# Editing a minibinder against a phage head-tail connector protein

The target is a phage gp6-like head-tail connector protein. Its site is mostly helical and mixes nonpolar, polar and charged side chains.

Target sequence: MTPAEAVADITAKIKTIRGDTEIDEVVLSIYVEKLVTDILDYCHRHDFPRALTFTCMDLINKRIDDEQTAAEEDAQLKSIEAGDTKFEFNVAAVISSGVLNDLDFDSIKPKLNLYRKIAGFGSCRHHHN

Starting minibinder, 71 residues in four helices: SEERAEKYIRWIKEFYPDISKENLEELYEIAKKHPGITRSEFLIAYTLIKYKDNSPKAKIALKAFIKALDQ

Here is the predicted structure of the unmutated complex.
Amino acid sequence: MTPAEAVADITAKIKTIRGDTEIDEVVLSIYVEKLVTDILDYCHRHDFPRALTFTCMDLINKRIDDEQTAAEEDAQLKSIEAGDTKFEFNVAAVISSGVLNDLDFDSIKPKLNLYRKIAGFGSCRHHHN
Amino acid sequence: SEERAEKYIRWIKEFYPDISKENLEELYEIAKKHPGITRSEFLIAYTLIKYKDNSPKAKIALKAFIKALDQ
């Protein structure tokens, strides 16, 4: 799959399970596009393995569930107009929560290693084996 | 720095070669203006720029994100 195809496929899978209105589309796009790009970079690939689309869906769904649980008290902001204020809070939470810190990424590395290609400068060039 | 911004641009184009020239130029200027930008922050900027013309929320979020980079 191309990276764009993988992003679209994983996004569609998540929306099917959680519904279109459960999560902000911009926040979801940040989760999916970052995870796809990080996997491709880690695997030294530009084609996304189709088998990993369900792995991504599971990881992002877990992250969303964890964020919702953690944000229950923090997301209690009530205002006369909550739309833009709530959105800015959700984006700030994504940025500050470290969804991009790859804490869940380490959990899937054993599976990612099955699809990882040897980088031209990074691993086998040293001949240590 | 300008070298780092060029590196990130080459890197993102390897994954998303269909990125528009306009979005690519905007992304380059953000990376050049914010020399401490991390790869993760660059990806967030890419996503927000991609959606900003079709999502008022993404446009607002991009402005807030850039302001945070300046701090």

Every structure and effect described here comes from computational prediction, not measurement. Edits always refer to the binder, and each design is compared with the template, the best design so far.

## 1. I12L and R39S

What follows from I12L in helix 1 and R39S in helix 3?

Predicted binding is much weaker. I12 has no steady target contact, while R39 forms a salt bridge with target D41. Serine cannot supply that charge, a plausible cause, although the design cannot be placed reliably on the target.

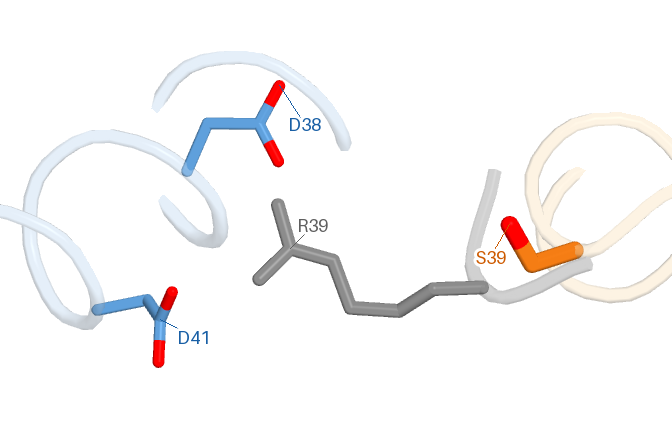
R39S beside target D38 and D41, with the old side chain gray, the new one orange and target residues blue. Dashes in these pictures mark polar contacts in a single prediction; the description keeps to bonds found in a majority of the models.

## 2. L43R and Y51F

How does the design fare with L43R and Y51F, both in helix 3?

The pair is predicted to be severely damaging. In the template, L43 rests against target K34 and T37, and Y51 hydrogen-bonds to target S29. Arginine may repel the lysine and phenylalanine lacks the bonding hydroxyl, but the new contacts are uncertain.

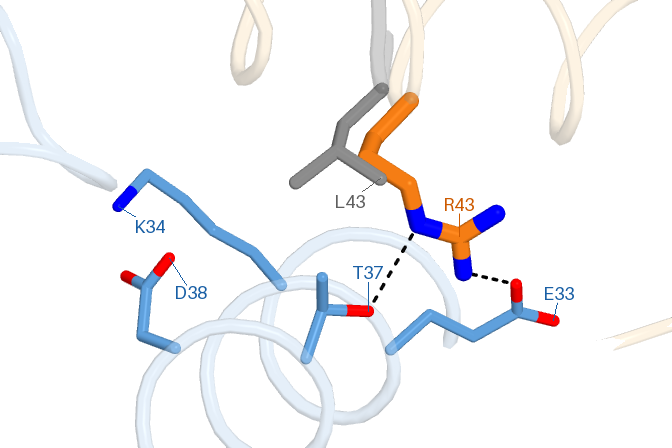
L43R with target E33, K34, T37 and D38.

## 3. F15W, T38S and T47V

What happens with F15W in helix 1, T38S in a loop and T47V in helix 3?

The predicted effect is negative. F15 lies against target T37, L40, D41 and H46, T47 meets target S29 and I30, and T38 has no regular partner. No dependable arrangement emerges, so the contacts cannot identify the edit responsible.

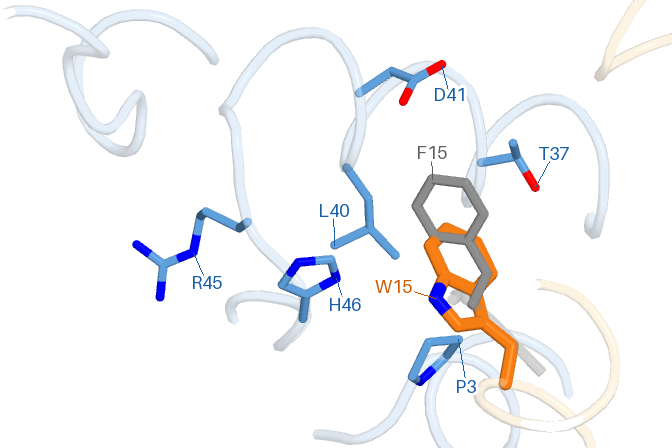
F15W with target T37, L40, D41 and H46.

## 4. F15Y and K57L

What do F15Y in helix 1 and K57L in helix 4 do?

They make predicted binding far weaker. Tyrosine adds a hydroxyl to the ring near target L40, while leucine cannot keep the salt bridge from K57 to target D24. With the binder's placement unresolved, either could contribute.

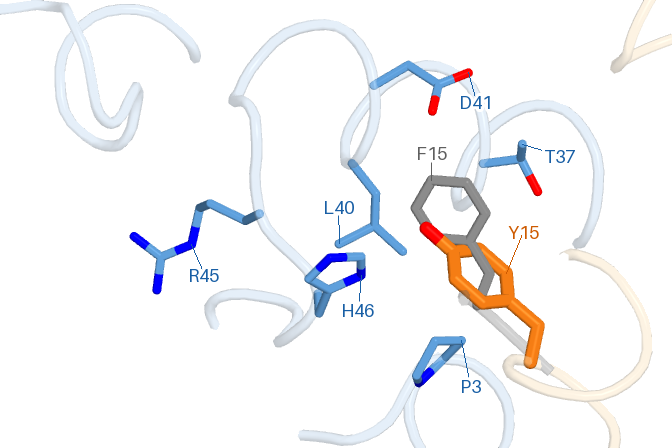
F15Y near target T37, L40, D41 and H46.

## 5. I19V, K21E and T47V

How do I19V in a loop, K21E in helix 2 and T47V in helix 3 combine?

The predicted effect is strongly negative. Of the original residues, only T47 consistently touches the target, at S29 and I30. The other edits might disturb the binder's own fold, but there is no trustworthy complex to explain the loss.

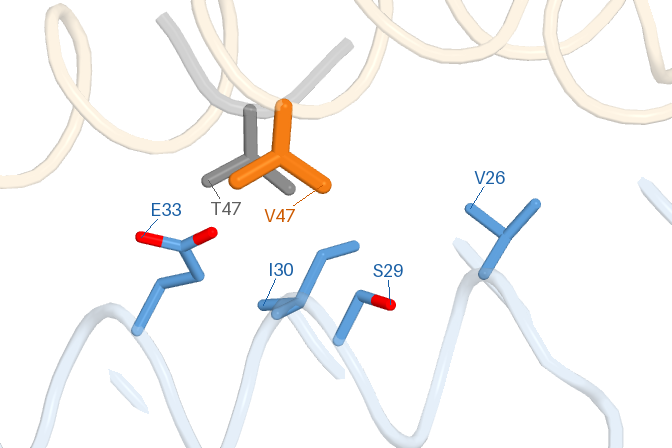
T47V with target V26, S29, I30 and E33.

## 6. R39Q

What does R39Q in helix 3 do alone?

It is predicted to be highly damaging. Glutamine is polar but neutral, so it cannot reproduce the salt bridge to target D41, and the binder has no clear placement. This single edit suggests that arginine's charge, reach or both matter here.

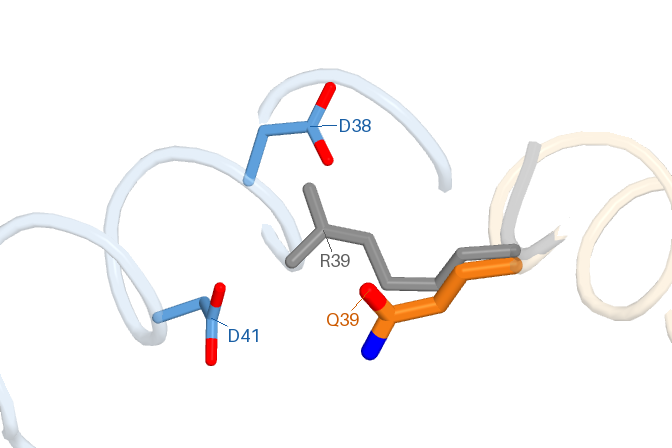
R39Q laid onto the template's pose, beside target D38 and D41.

## 7. E14D, F15L and L48V

What comes of E14D and F15L in helix 1 with L48V in helix 3?

Predicted binding is weaker. In the template, E14 hydrogen-bonds to target H46, F15 covers the patch around target L40, and L48 grazes target V26 and I30. All three replacements are smaller and may fill the interface less well, though their contacts are unresolved.

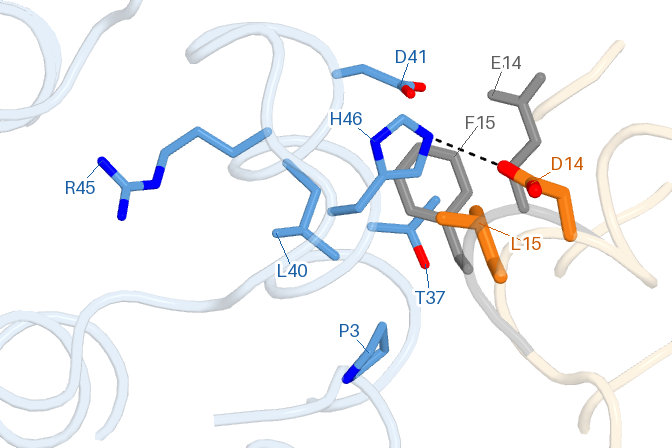
F15L and E14D with target T37, L40, D41 and H46.

## 8. E14L and L48M

How does the template respond to E14L in helix 1 and L48M in helix 3?

The predicted effect is large and negative. Leucine cannot make the side-chain hydrogen bond from E14 to target H46, and methionine brings a more flexible chain near target V26 and I30. Without a reliable complex, the cause stays open.

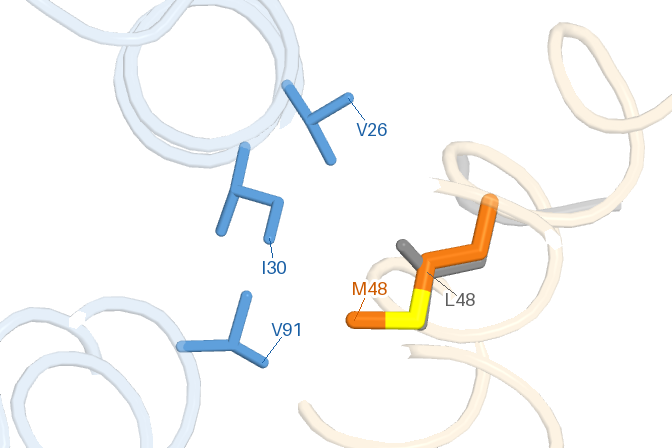
L48M laid onto the template's pose, near target V26, I30 and V91.

## 9. F15W and L43M

What follows from F15W in helix 1 and L43M in helix 3?

The pair is predicted to be advantageous, and this design replaces the start as the template. W15 keeps target T37 and L40 while trading target D41 and H46 for P3 and V36. M43 keeps target T37 and exchanges target K34 for E33. The larger ring plausibly suits its more nonpolar surroundings, though neither edit is tested alone.

Nearby, binder Y16 shifts its packing from target P3 to A4 and E33, and its hydrogen bond from target T37 to E33. Binder W11 loses its hydrogen bond to target D41.

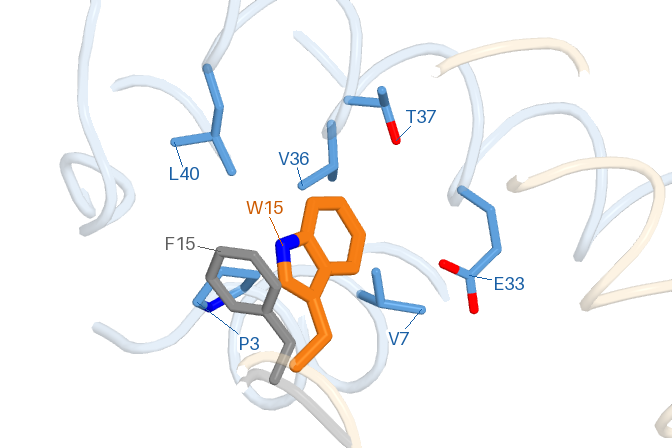
F15W with target P3, V36, T37 and L40, the old binder laid onto the new pose.

## 10. E14Y, W15H and L48E

What happens with E14Y and W15H in helix 1 and L48E in helix 3?

Predicted binding becomes much weaker. E14 has no steady partner in this template, but W15 covers target P3, V36, T37 and L40, and L48 meets target I30. A smaller polar ring and a carboxylate probably suit these largely nonpolar surfaces poorly, although the new geometry is uncertain.

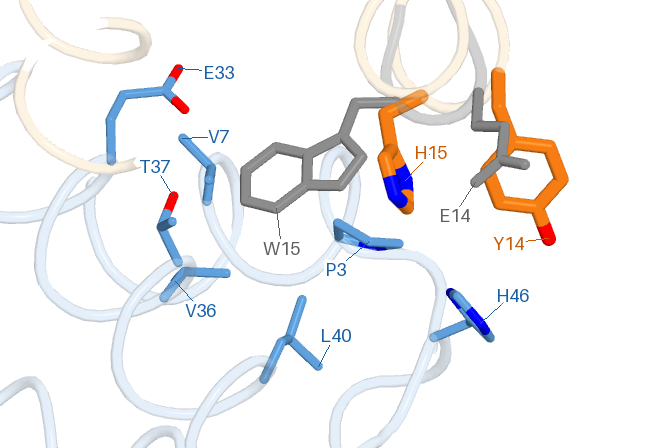
W15H and E14Y laid onto the template's pose, near target P3, V36, L40 and H46.

## 11. Y16R, R39L and L48A

What do Y16R in the loop after helix 1, and R39L and L48A in helix 3, do together?

They are predicted to be very damaging. The edits remove the ring against target A4 and E33, the charge paired with target D41, and most of the side chain touching target I30. No convincing complex results. Design 6 suggests that losing R39 could be enough.

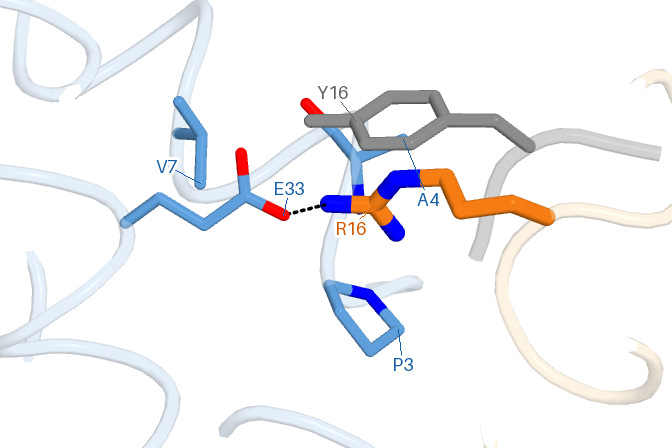
Y16R with target P3, A4, V7 and E33.

## 12. E14G, Y16E and R39E

How does the design fare with E14G in helix 1, Y16E in the loop and R39E in helix 3?

The predicted effect is sharply negative. Carboxylates replace the binder's partners for target E33 and D41, both acidic themselves, and glycine may loosen the helix. Repulsion is a reasonable inference, but the new contacts are unknown.

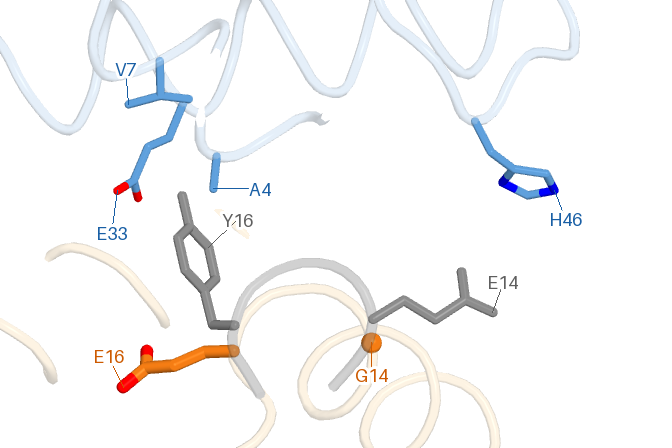
Y16E and E14G with target A4, V7, E33 and H46.

## 13. Y16V, R39N and P56F

What comes of Y16V in the loop, R39N in helix 3 and P56F in helix 4?

Predicted binding is far weaker. Valine cannot replace tyrosine's hydrogen bond to target E33, nor asparagine the salt bridge to target D41, while P56 has no lasting contact to lose. Those missing polar links may explain why the binder finds no settled position.

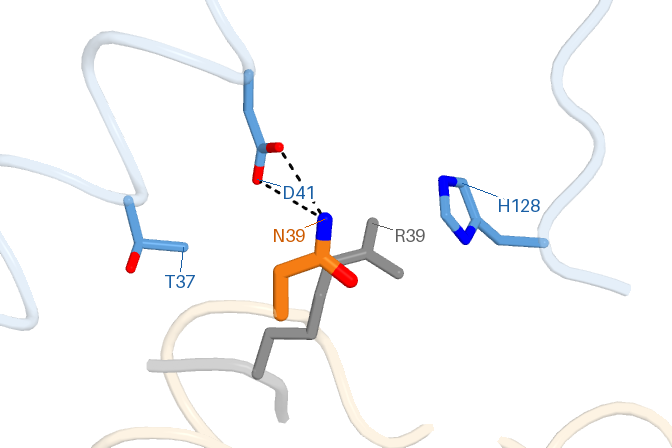
R39N with target T37, D41 and H128.

## 14. K57S, A68M and D70S

What happens when helix 4 receives K57S, A68M and D70S?

Predicted binding is stronger, and all three edits enter the template. K57 pairs with target D24 and leans on target F87, whereas the smaller S57 sits against target V91, so that salt bridge appears dispensable. Binder positions 68 and 70 make no steady contact before or after, and binder Y51 loses its hydrogen bond to target S29. The contacts do not readily explain the gain.

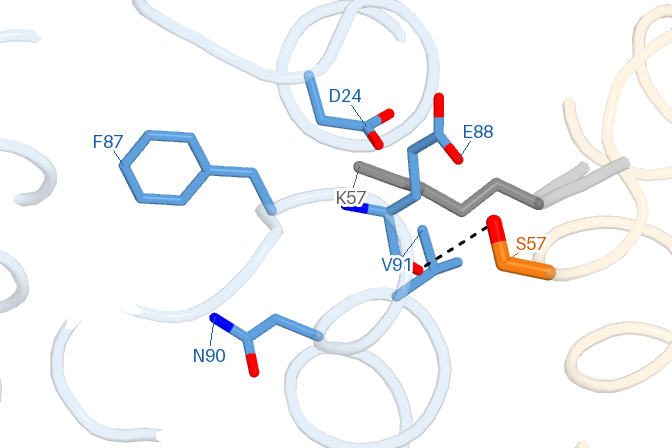
K57S with target D24, F87 and V91.

## 15. R4E, Y8W and L48V

How do R4E and Y8W in helix 1 combine with L48V in helix 3?

The combination is predicted to be severely damaging. R4E removes a like charge near target R125, and neither E4 nor the old or new ring at position 8 holds a target contact. L48 brushes target V26, I30, V91 and I95, but V48 brushes only I30. Binder Y16 and M43 stop packing against target E33, although R39 gains target T37. Looser packing may contribute, but no edit is isolated.

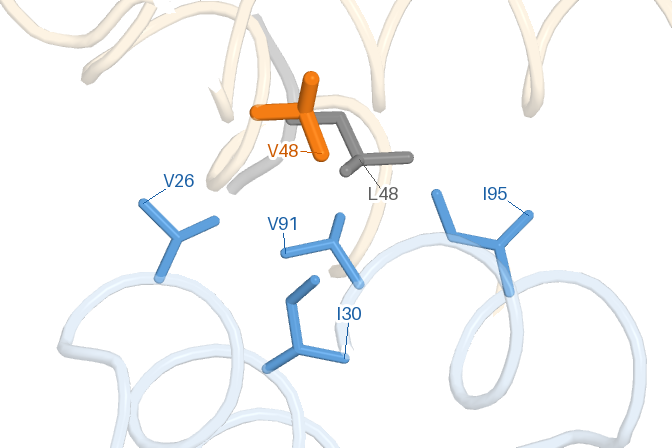
L48V with target V26, I30, V91 and I95.

## 16. T47V

What does T47V in helix 3 do alone?

The predicted effect is positive, and the edit joins the template. Valine swaps threonine's hydroxyl for a methyl, keeps target S29 and I30, and adds target E33, suggesting that a nonpolar group fits better. Binder L48 now packs against target I95 and Y51 regains its bond to target S29, while M43 loses target T37. The losses in designs 3 and 5 therefore probably reflect the accompanying edits or the earlier template.

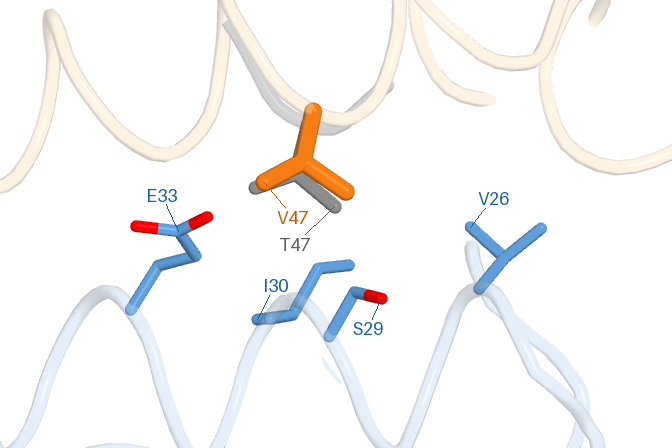
T47V beside target V26, S29, I30 and E33.

## 17. R39T and I60F

What follows from R39T in helix 3 and I60F in helix 4?

Predicted binding is weaker. T39 touches target T37 but gives up the salt bridge to target D41, and binder position 60 has no consistent contact with either side chain. The lost charge pair is the likelier cause.

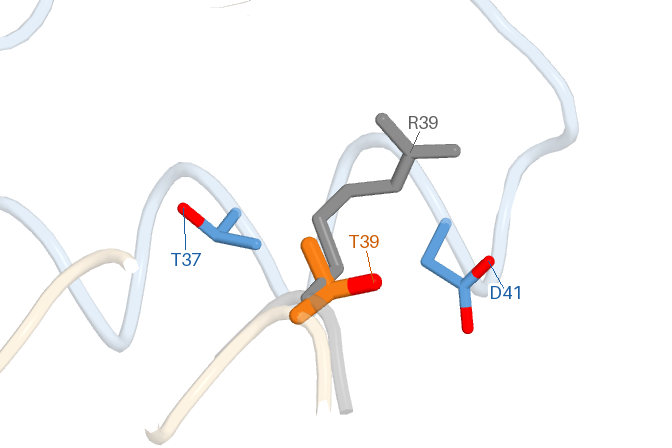
R39T with target T37 and D41.

## 18. W15F, Y16T and Y28F

What do W15F in helix 1, Y16T in the loop and Y28F in helix 2 do?

Their predicted effect is strongly negative. F15 keeps target P3 and V36 and gains V7, but loses T37 and L40. T16 gives up target A4 and E33, while binder position 28 remains without a steady partner. Smaller side chains at 15 and 16 plausibly leave this patch underfilled. The changes also spread: binder K50 gains a salt bridge to target E33, for example, while I44 loses target L100 and Y51 its bond to target S29.

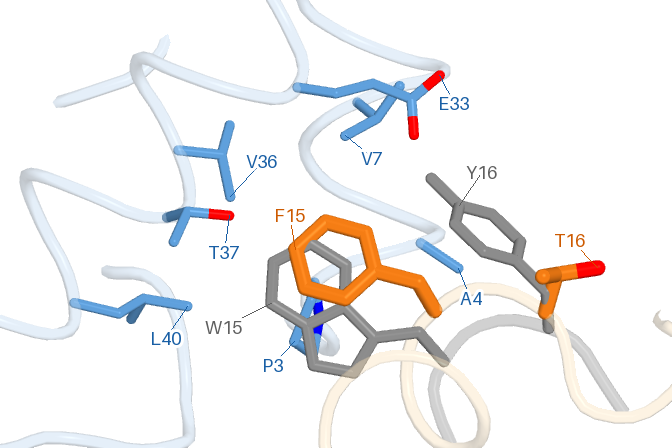
W15F and Y16T with target P3, A4, V7, E33, V36, T37 and L40.

## What this target wants from a binder

Design 16 is the best overall, carrying F15W, L43M, T47V, K57S, A68M and D70S. Its interface is modelled with confidence, and its predicted binding is much stronger than that of the start.

Final sequence: SEERAEKYIRWIKEWYPDISKENLEELYEIAKKHPGITRSEFMIAYVLIKYKDNSPSAKIALKAFIKMLSQ

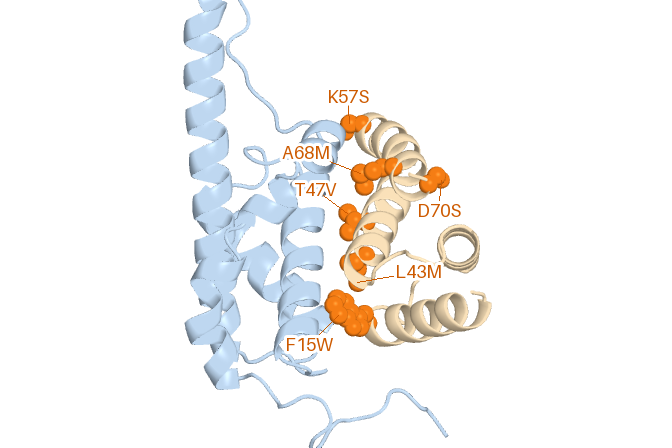
The final complex, with the target pale blue, the binder pale orange and side chains that differ from the start as orange spheres.

The predictions favor arginine at binder position 39, opposite target D41, and valine at 47, against target S29, I30 and E33. Single edits support both. Combined edits point to tryptophan at 15 over target P3, V36, T37 and L40, with tyrosine at 16 and methionine at 43 against target E33.

In the final model, binder I44, L48, A58, A61, F65 and now M68 provide nonpolar cover across target V26, V91, I95 and L100, and the small S57 also meets target V91. Binder W11 rests on target T37, S40 hydrogen-bonds to target D38, and Y51 to target E25 and S29. None of these positions is tested alone.

The predictions disfavor replacing R39. Less certainly, since the edits come in groups, they also disfavor a smaller side chain at binder position 15, losing the ring at 16, arginine at 43, and a shorter or charged residue at 48.